Scientist: The target is an HTH gntR-type domain-containing protein from Terribacillus, and the sequence I have may be only one domain of it. Proteins with this kind of domain are typically DNA-binding transcription regulators. The binder is a nanobody, and both chains are numbered sequentially.
Target sequence: MIEISIYKEVAEDIKRKIISGKYDPGQQLQSILSLAELYNVNKNTVQMALVNLREEELVITVRGKGNFVTDSIEKIELIKECEKRRRYEEFLRAMSKLGYNDKSIQAEIEVHLKRHG
Starting nanobody: QVQLQESGGGLVQPGGSLRLSCAASGRTFSSFLEGWFRQAPGKGREFVASIWDDADPTDYTDSVKGRFTISRDNAKNTMYLQMNNLKPEDTATYYCARVDYDEDDPYSDYKLHWGQGTQVTVSS

The two are predicted to dock like this:
């Protein structure tokens, strides 16, 4: 069983802001202290989150200037595709627990889209 | 951990065909997305095609649709890009890329890997 760590929750939230474009490629991130206040966590938790994001190559550290979002648009797009798939699979699993199968899920989505489209 | 090796590049005349290969070695996770990118001289790296570990779905940039086909052989852990009806505009260094993650861990890190690139040149 994997224990959920607060720093991974912080890292996931920052990652989502990068993927969604709320943080721009190459943008400077807030300071460690500002992030700690934003997420209501201690400084060490933010540092661990940033280490995690650097290992994923979503964040780079520029000595003397701080932490920055990667400027690699291609990395961001690849990771976004993976995140999209994880969300889609999560949705399908949730619908399956309600008794829907793939065909009924597709039919429900199509009806919904046509009503609003 | 995961290493990617491209092969199959070369010089070809317009209208010709090439097949690129990207062999992955090392330990892999349960889920991955693989793709091809290319970079022409003086231009940025652009997306060409992608394929999931279960071979579906595939995706292509508009300029290669109908001419390029991405596929994979899971037994060889190798991705392919079949390039038909090549044009001078397709001249570039082609890179394979791969993102691995564990789909059973909602906090799994995305592990991004790049190959070193293989040159494709289309000219008379």
């Amino acid at each position: 069983m994997i224990e959920i760590s607060i720093y991974k929750e912080v890292a996931e939230d920052i990652k989502r802001k990068i993927i969604s474009g709320k943080y721009d490629p190459g943008q400077q991130l807030q300071s460690i202290l500002s992030l700690a206040e934003l997420y209501n966590v201690n400084k060490n938790t933010v540092q661990m989150a940033l280490v995690n994001l650097r290992e994923e190559e979503l964040v780079i550290t520029v000595r003397g200037k701080g932490n920055f979002v990667t400027d690699s648009i291609e990395k961001i797009e690849l990771i976004k595709e993976c995140e999209k798939r994880r969300r889609y699979e999560e949705f399908l699993r949730a619908m399956s627990k309600l008794g829907y199968n793939d065909k009924s899920i597709q039919a429900e989505i199509e009806v919904h889209l046509k009503r609003h489209g | 951990q995961v290493q990617l090796q491209e092969s199959g590049g070369g010089l070809v005349q317009p209208g010709g065909s090439l097949r690129l290969s990207c062999a992955a070695s090392g330990r892999t996770f349960s889920s991955f997305l693989e793709g091809w990118f290319r970079q022409a001289p003086g231009k940025g790296r652009e997306f060409v095609a992608s394929i999931w570990d279960d071979a579906d779905p595939t995706d292509y940039t508009d300029s290669v649709k109908g001419r390029f086909t991405i596929s994979r052989d899971n037994a060889k852990n190798t991705m392919y890009l079949q390039m038909n009806n090549l044009k001078p505009e397709d001249t570039a260094t082609y890179y394979c890329a791969r993102v691995d993650y564990d789909e059973d861990d909602p906090y799994s890190d995305y592990k991004l890997h790049w190959g070193q690139g293989t040159q494709v040149t289309v000219s008379s």
Where on the target does the nanobody sit, and how far can we trust that?

Colleague: It sits mostly on helices, with a short loop, Ile2 to Ser5, at the edge. The centre is fairly apolar: target Leu78, Ile79 and Cys82. Around it are positive residues, chiefly Lys15, Lys75, Arg85 and Arg86, and negative ones, including Glu55, Glu56 and Glu83. Every structure and every binding outcome here is computed; nothing has been measured.

Scientist: I'm planning to introduce S108D, in CDR3. What happens to binding?

Colleague: Binding is predicted to decrease. In the template, Ser108 makes a backbone hydrogen bond to target Arg86. The model can't place Asp108 dependably, so the contacts don't explain the loss. An acid facing an arginine might even have looked attractive on charge alone. The template stays as it is.

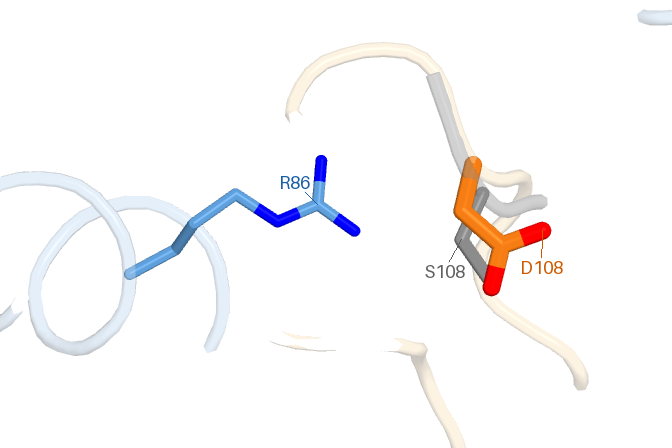
S108D in close-up, with the old side chain in gray, the new one in orange and target Arg86 in blue. In every panel, a dashed line is a polar contact in that particular model; the text counts only contacts that most of the models share.

Scientist: What would you expect if Y110V, also in CDR3, were applied to the template?

Colleague: Expect much weaker binding, according to the predictions. Tyr110 packs on target Lys15, Ile79, Cys82, Glu83 and Arg86. Its side chain also hydrogen-bonds to Glu83 and Arg86, and its backbone to Glu56. Val110 has no reliable modelled position. The likely reason is that valine is smaller and has no hydroxyl, so it can't replace those side-chain hydrogen bonds. The substitution is dropped.

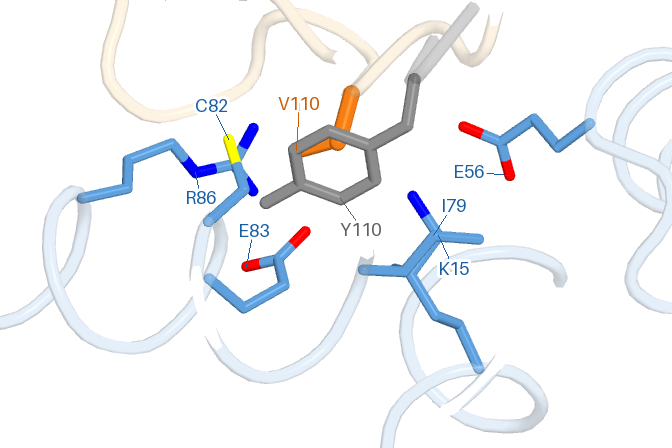
Y110V in close-up, with target Lys15, Glu56, Ile79, Cys82, Glu83 and Arg86.

Scientist: True or false: compared with the template, Y101N together with Y110R changes binding very little.

Colleague: False; binding is predicted to deteriorate badly. Tyr101 packs on target Cys82 and Arg86, and Tyr110 has the contacts I just described. Neither replacement is placed with confidence. Arginine is long and polar, but it probably suits position 110 poorly because it brings positive charge towards Lys15 and Arg86. The pair can't be split, though Y110V already shows that position 110 is sensitive by itself. Both tyrosines stay.

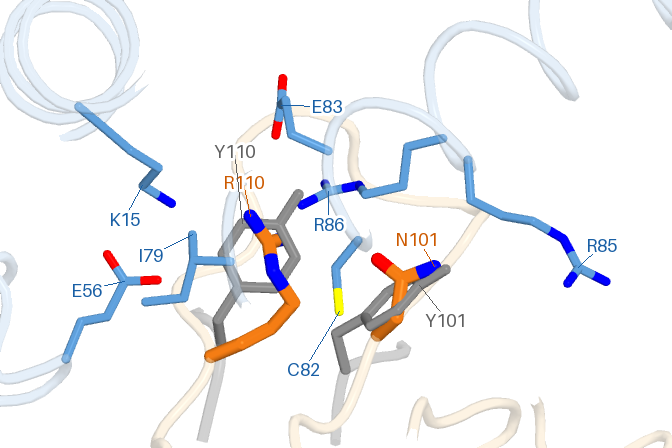
Y101N and Y110R laid onto the earlier design's pose, with target Lys15, Glu56, Ile79, Cys82, Glu83, Arg85 and Arg86.

Scientist: Does Y101W alone make this a better or a worse binder?

Colleague: A worse binder, by prediction. Trp101 still packs on target Cys82 and Arg86, as Tyr101 does. What disappears is a neighbour's contact, the backbone hydrogen bond from Asp56 to Arg85. Perhaps the bulkier ring disturbs the fit nearby, but the contacts only hint at that. Tyr101 remains in the template.

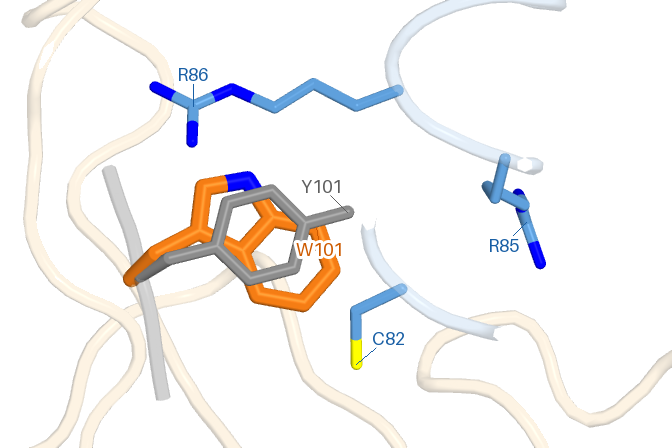
Y101W in close-up, with target Cys82, Arg85 and Arg86.

Scientist: Is it correct to say that the E103A plus L112T variant, both in CDR3, outperforms the template?

Colleague: Correct; it is predicted to bind better. Glu103 has no steady contact with the target, and Ala103 only grazes Arg86 and Arg93. Leu112 packs on target Lys75, and Thr112 still does. Tyr110 loses its packing on Arg86. Threonine, being more polar, may simply be more comfortable beside a charged lysine. Neither substitution can claim the gain alone. Both are carried forward in the new template.

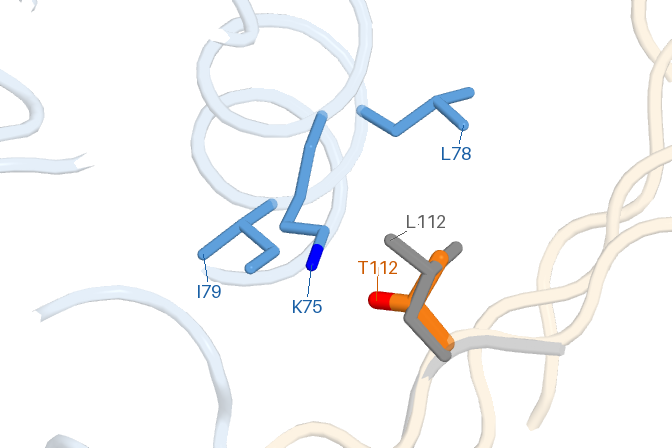
L112T in close-up, with target Lys75, Leu78 and Ile79.

Scientist: I'm planning to introduce L33T, in CDR1, and D56P, in CDR2. What happens to binding?

Colleague: Binding is predicted to fall sharply. Leu33 packs on target Leu78 and Cys82, while Asp56 makes only slight contact with Arg85. The model settles on no dependable position for Thr33 or Pro56. A plausible cause is the swap of a greasy leucine for a smaller, more polar threonine against an apolar patch, but proline may share the blame. Neither is kept.

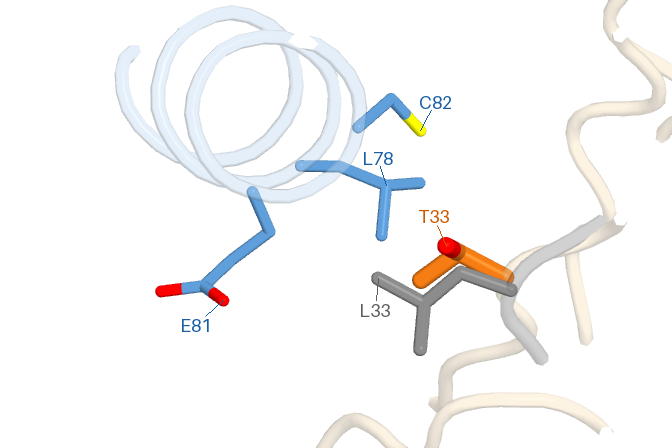
L33T in close-up, with target Leu78, Glu81 and Cys82.

Scientist: What would you expect if D56N and T112Y went in together?

Colleague: Expect weaker binding, the predictions say, even though the contact list grows. Asn56 makes a backbone hydrogen bond to target Arg85, and Tyr112 packs on Ile79 as well as Lys75. Elsewhere, Tyr107 gains a backbone hydrogen bond to Lys8, Ser108 a hydrogen bond to Arg86, and Asp109 a salt bridge with Lys8. Nothing in those contacts explains the loss, and the pair leaves the cause open. The template keeps Asp56 and Thr112.

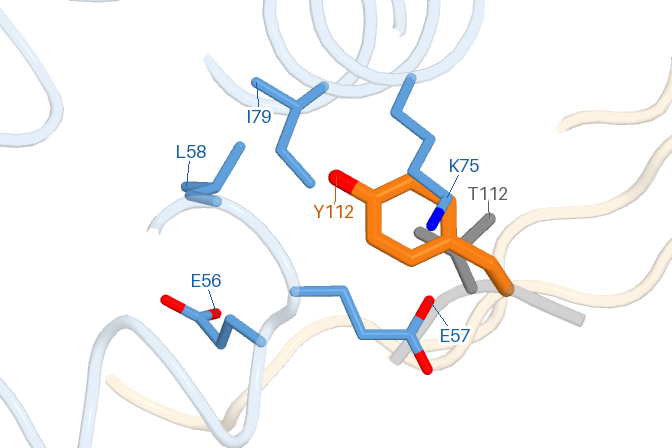
T112Y in close-up, with target Glu56, Glu57, Leu58, Lys75 and Ile79.

Scientist: True or false: compared with the template, D105T, in CDR3, changes binding very little.

Colleague: False; a large loss is predicted. Asp105 makes a backbone hydrogen bond to target Arg86, whereas Thr105 has no trustworthy placement. Threonine removes a negative charge close to a positive arginine, which may contribute. Asp105 stays.

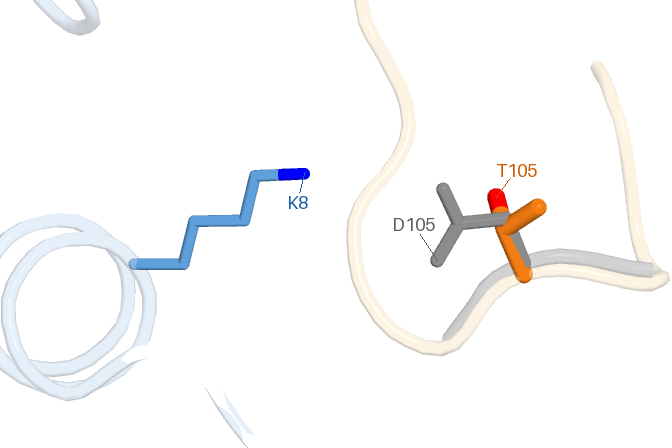
D105T in close-up, with target Lys8.

Scientist: Does D109H, in CDR3, give a better or a worse binder?

Colleague: A better binder, as modelled. Asp109 hydrogen-bonds to target Asn52 and packs on Glu56, but its negative charge lies close to those of Glu55 and Glu56. His109 keeps the Asn52 hydrogen bond and packs on Asn52, Glu55 and Glu56. Ser108 loses its backbone hydrogen bond to Arg86. The gain probably comes from removing the repulsion between acids. His109 joins the template.

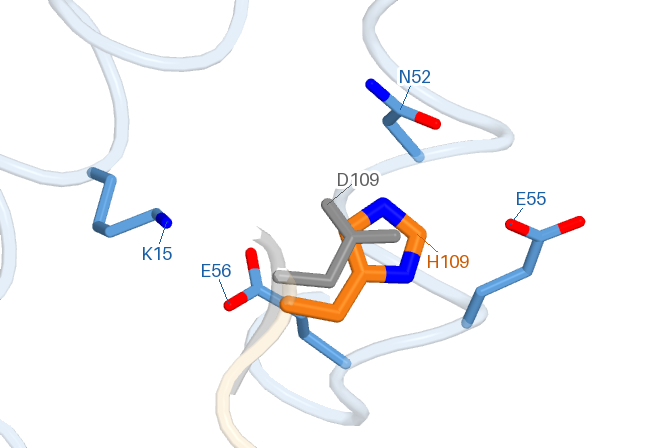
D109H in close-up, with target Lys15, Asn52, Glu55 and Glu56.

Scientist: Is it correct to say that the P57E variant, in CDR2, outperforms the template?

Colleague: Incorrect; predicted performance is on par. Pro57 only brushes target Arg85, while Glu57 forms a salt bridge with it. In exchange, Asp56 loses its backbone hydrogen bond to the same arginine. The gain and the loss may roughly cancel. Pro57 is retained.

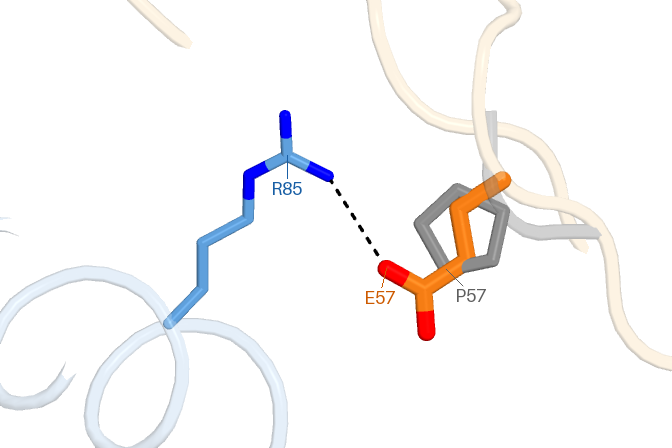
P57E in close-up, with target Arg85.

Scientist: I'm planning to introduce P106Y, in CDR3. What happens to binding?

Colleague: Binding is predicted to increase. Pro106 offers a backbone hydrogen bond to target Arg86. Tyr106 keeps it and also packs on Ile2. Nearby, the Tyr107 side chain hydrogen-bonds to the backbone of Ser5, and Ser108 bonds to Glu12 through both backbone and side chain. His109 gives up its hydrogen bond to, and packing on, Asn52. Tyrosine's aromatic ring probably suits the apolar Ile2. Tyr106 is carried forward.

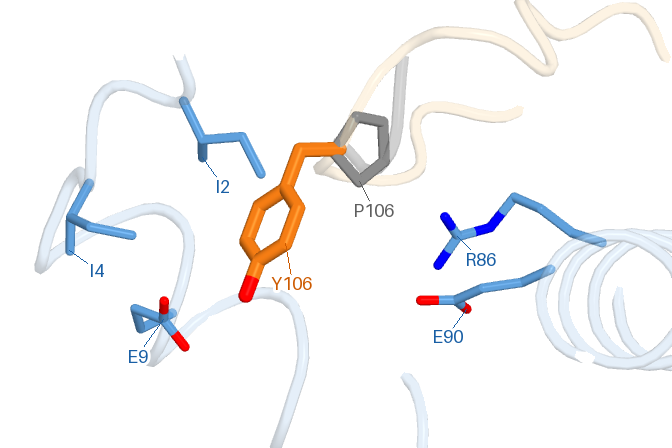
P106Y in close-up, with target Ile2, Ile4, Glu9, Arg86 and Glu90.

Scientist: What would you expect if D54Y, in CDR2, and Y110F were applied together?

Colleague: Expect weaker binding, on the predictions. Asp54 has a salt bridge with target Arg85; Tyr54 only packs on it. Phe110 keeps the packing and the backbone hydrogen bond to Glu56, but loses the side-chain hydrogen bonds to Glu83 and Arg86. Asp53 and Tyr101 pick up new contacts with Arg85, while Arg45, Asp56 and Thr112 each lose one with the target. Phenylalanine's missing hydroxyl is a likely factor, though the two changes can't be separated. The template is unchanged.

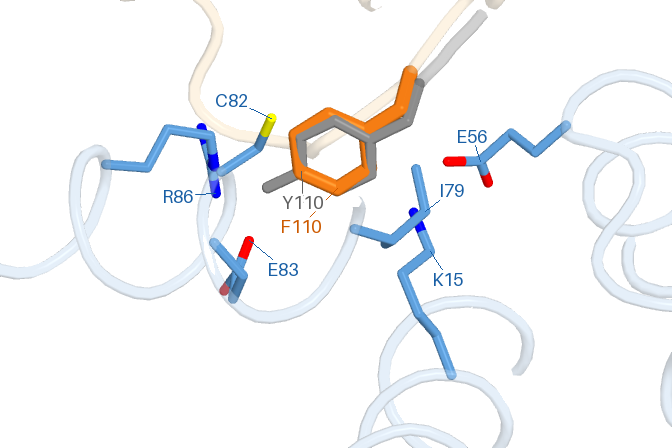
Y110F in close-up, with target Lys15, Glu56, Ile79, Cys82, Glu83 and Arg86.

Scientist: True or false: compared with the template, W52E, in CDR2, changes binding very little.

Colleague: False; binding is predicted to deteriorate. Trp52 packs on target Glu81, Cys82 and Arg85. Glu52 packs only on Arg85 and forms a salt bridge with it, while Asp54 loses its own salt bridge there and Asp56 its backbone hydrogen bond. Trp114 gains packing on Leu78. The new charge seems a poor trade for a broad aromatic side chain. Trp52 stays.

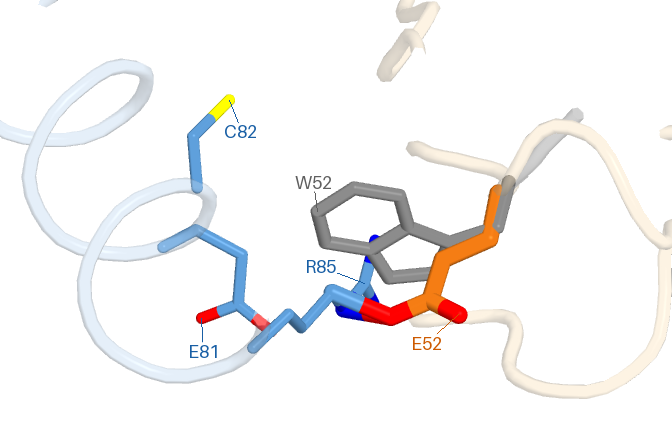
W52E in close-up, with target Glu81, Cys82 and Arg85.

Scientist: Does D56N, this time alone, make a better or a worse binder?

Colleague: Neither; it is predicted to stay comparable. Asp56 and Asn56 both make the backbone hydrogen bond to target Arg85. Since the contact runs through the backbone, the side chain probably matters little. Asp56 is left in place.

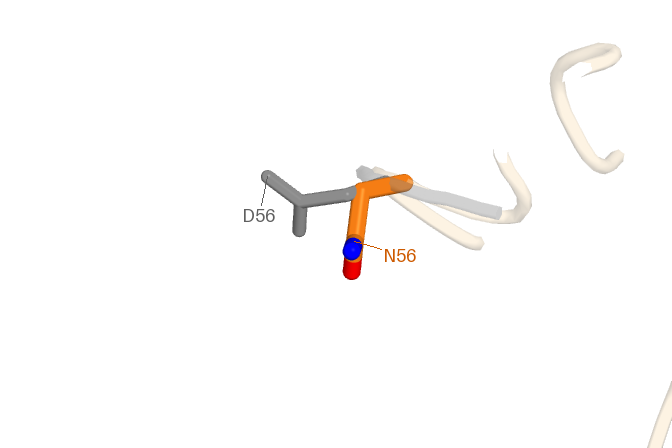
D56N in close-up, where no target residue is close enough to be drawn.

Scientist: Is it correct to say that the H109E variant outperforms the template?

Colleague: Incorrect; it is predicted to underperform. His109 packs on target Glu55 and Glu56. Glu109 still packs on Glu56 but puts like charge close to Glu55, and that repulsion is the likely problem. Tyr106 gains a hydrogen bond to Arg16 but loses its packing on Ile2. Tyr107 and Ser108 also lose hydrogen bonds, to Ser5 and Glu12. His109 stays.

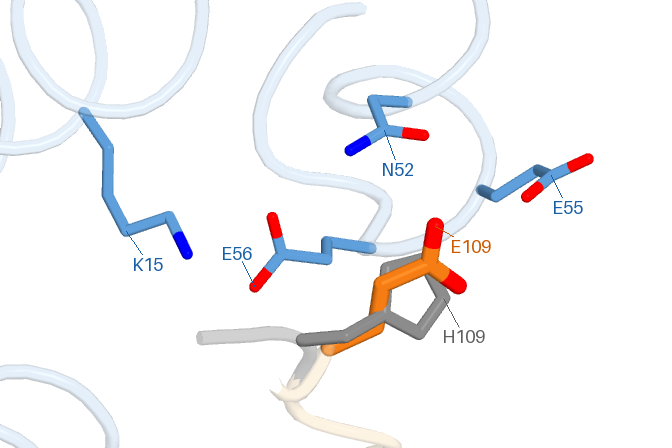
H109E in close-up, with target Lys15, Asn52, Glu55 and Glu56.

Scientist: So which design finishes as the best?

Colleague: The template with E103A, P106Y, D109H and L112T. It is predicted to bind far better than the starting nanobody, and its modelled interface is confident.
Final design: QVQLQESGGGLVQPGGSLRLSCAASGRTFSSFLEGWFRQAPGKGREFVASIWDDADPTDYTDSVKGRFTISRDNAKNTMYLQMNNLKPEDTATYYCARVDYDADDYYSHYKTHWGQGTQVTVSS

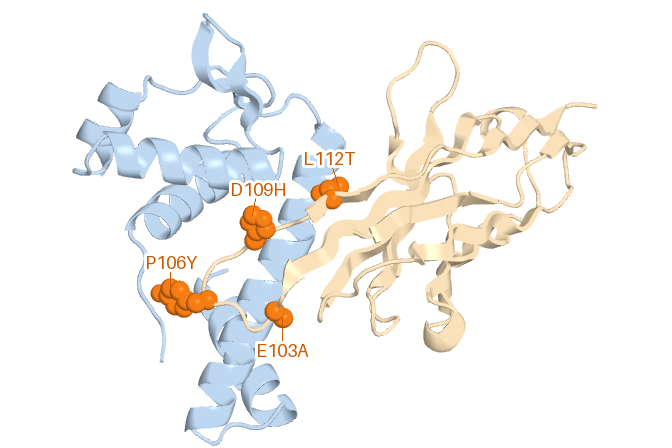
The whole final complex, with the target in pale blue, the binder in pale orange and the side chains that differ from the start as orange spheres.

Scientist: What does this target want from a binder?

Colleague: The predictions favor a tyrosine at 110, whose ring packs across Lys15, Ile79 and Cys82 while its hydroxyl end serves Glu83 and Arg86. Valine fails there alone; arginine and phenylalanine fail only in pairs. They also favor apolar or aromatic side chains over Leu78 and Cys82: Trp52, Tyr101 rather than tryptophan and, less certainly, Leu33. Phe37, Val99 and Trp114 help line that area but were never varied.

At 109, facing Glu55 and Glu56, histidine is preferred and acids are best avoided. At 106, tyrosine reaches Ile2. Asp105 and Ser108 are best left alone, although the reason at 108 is unclear. Asp54 suits Arg85, but its replacement was only tried alongside Y110F. Position 56 works through its backbone and tolerates asparagine. Threonine at 112 looks suitable beside Lys75, though it was only tested in pairs, as was alanine at 103.

Finally, don't just count contacts: D56N with T112Y gained several and was still predicted to bind worse.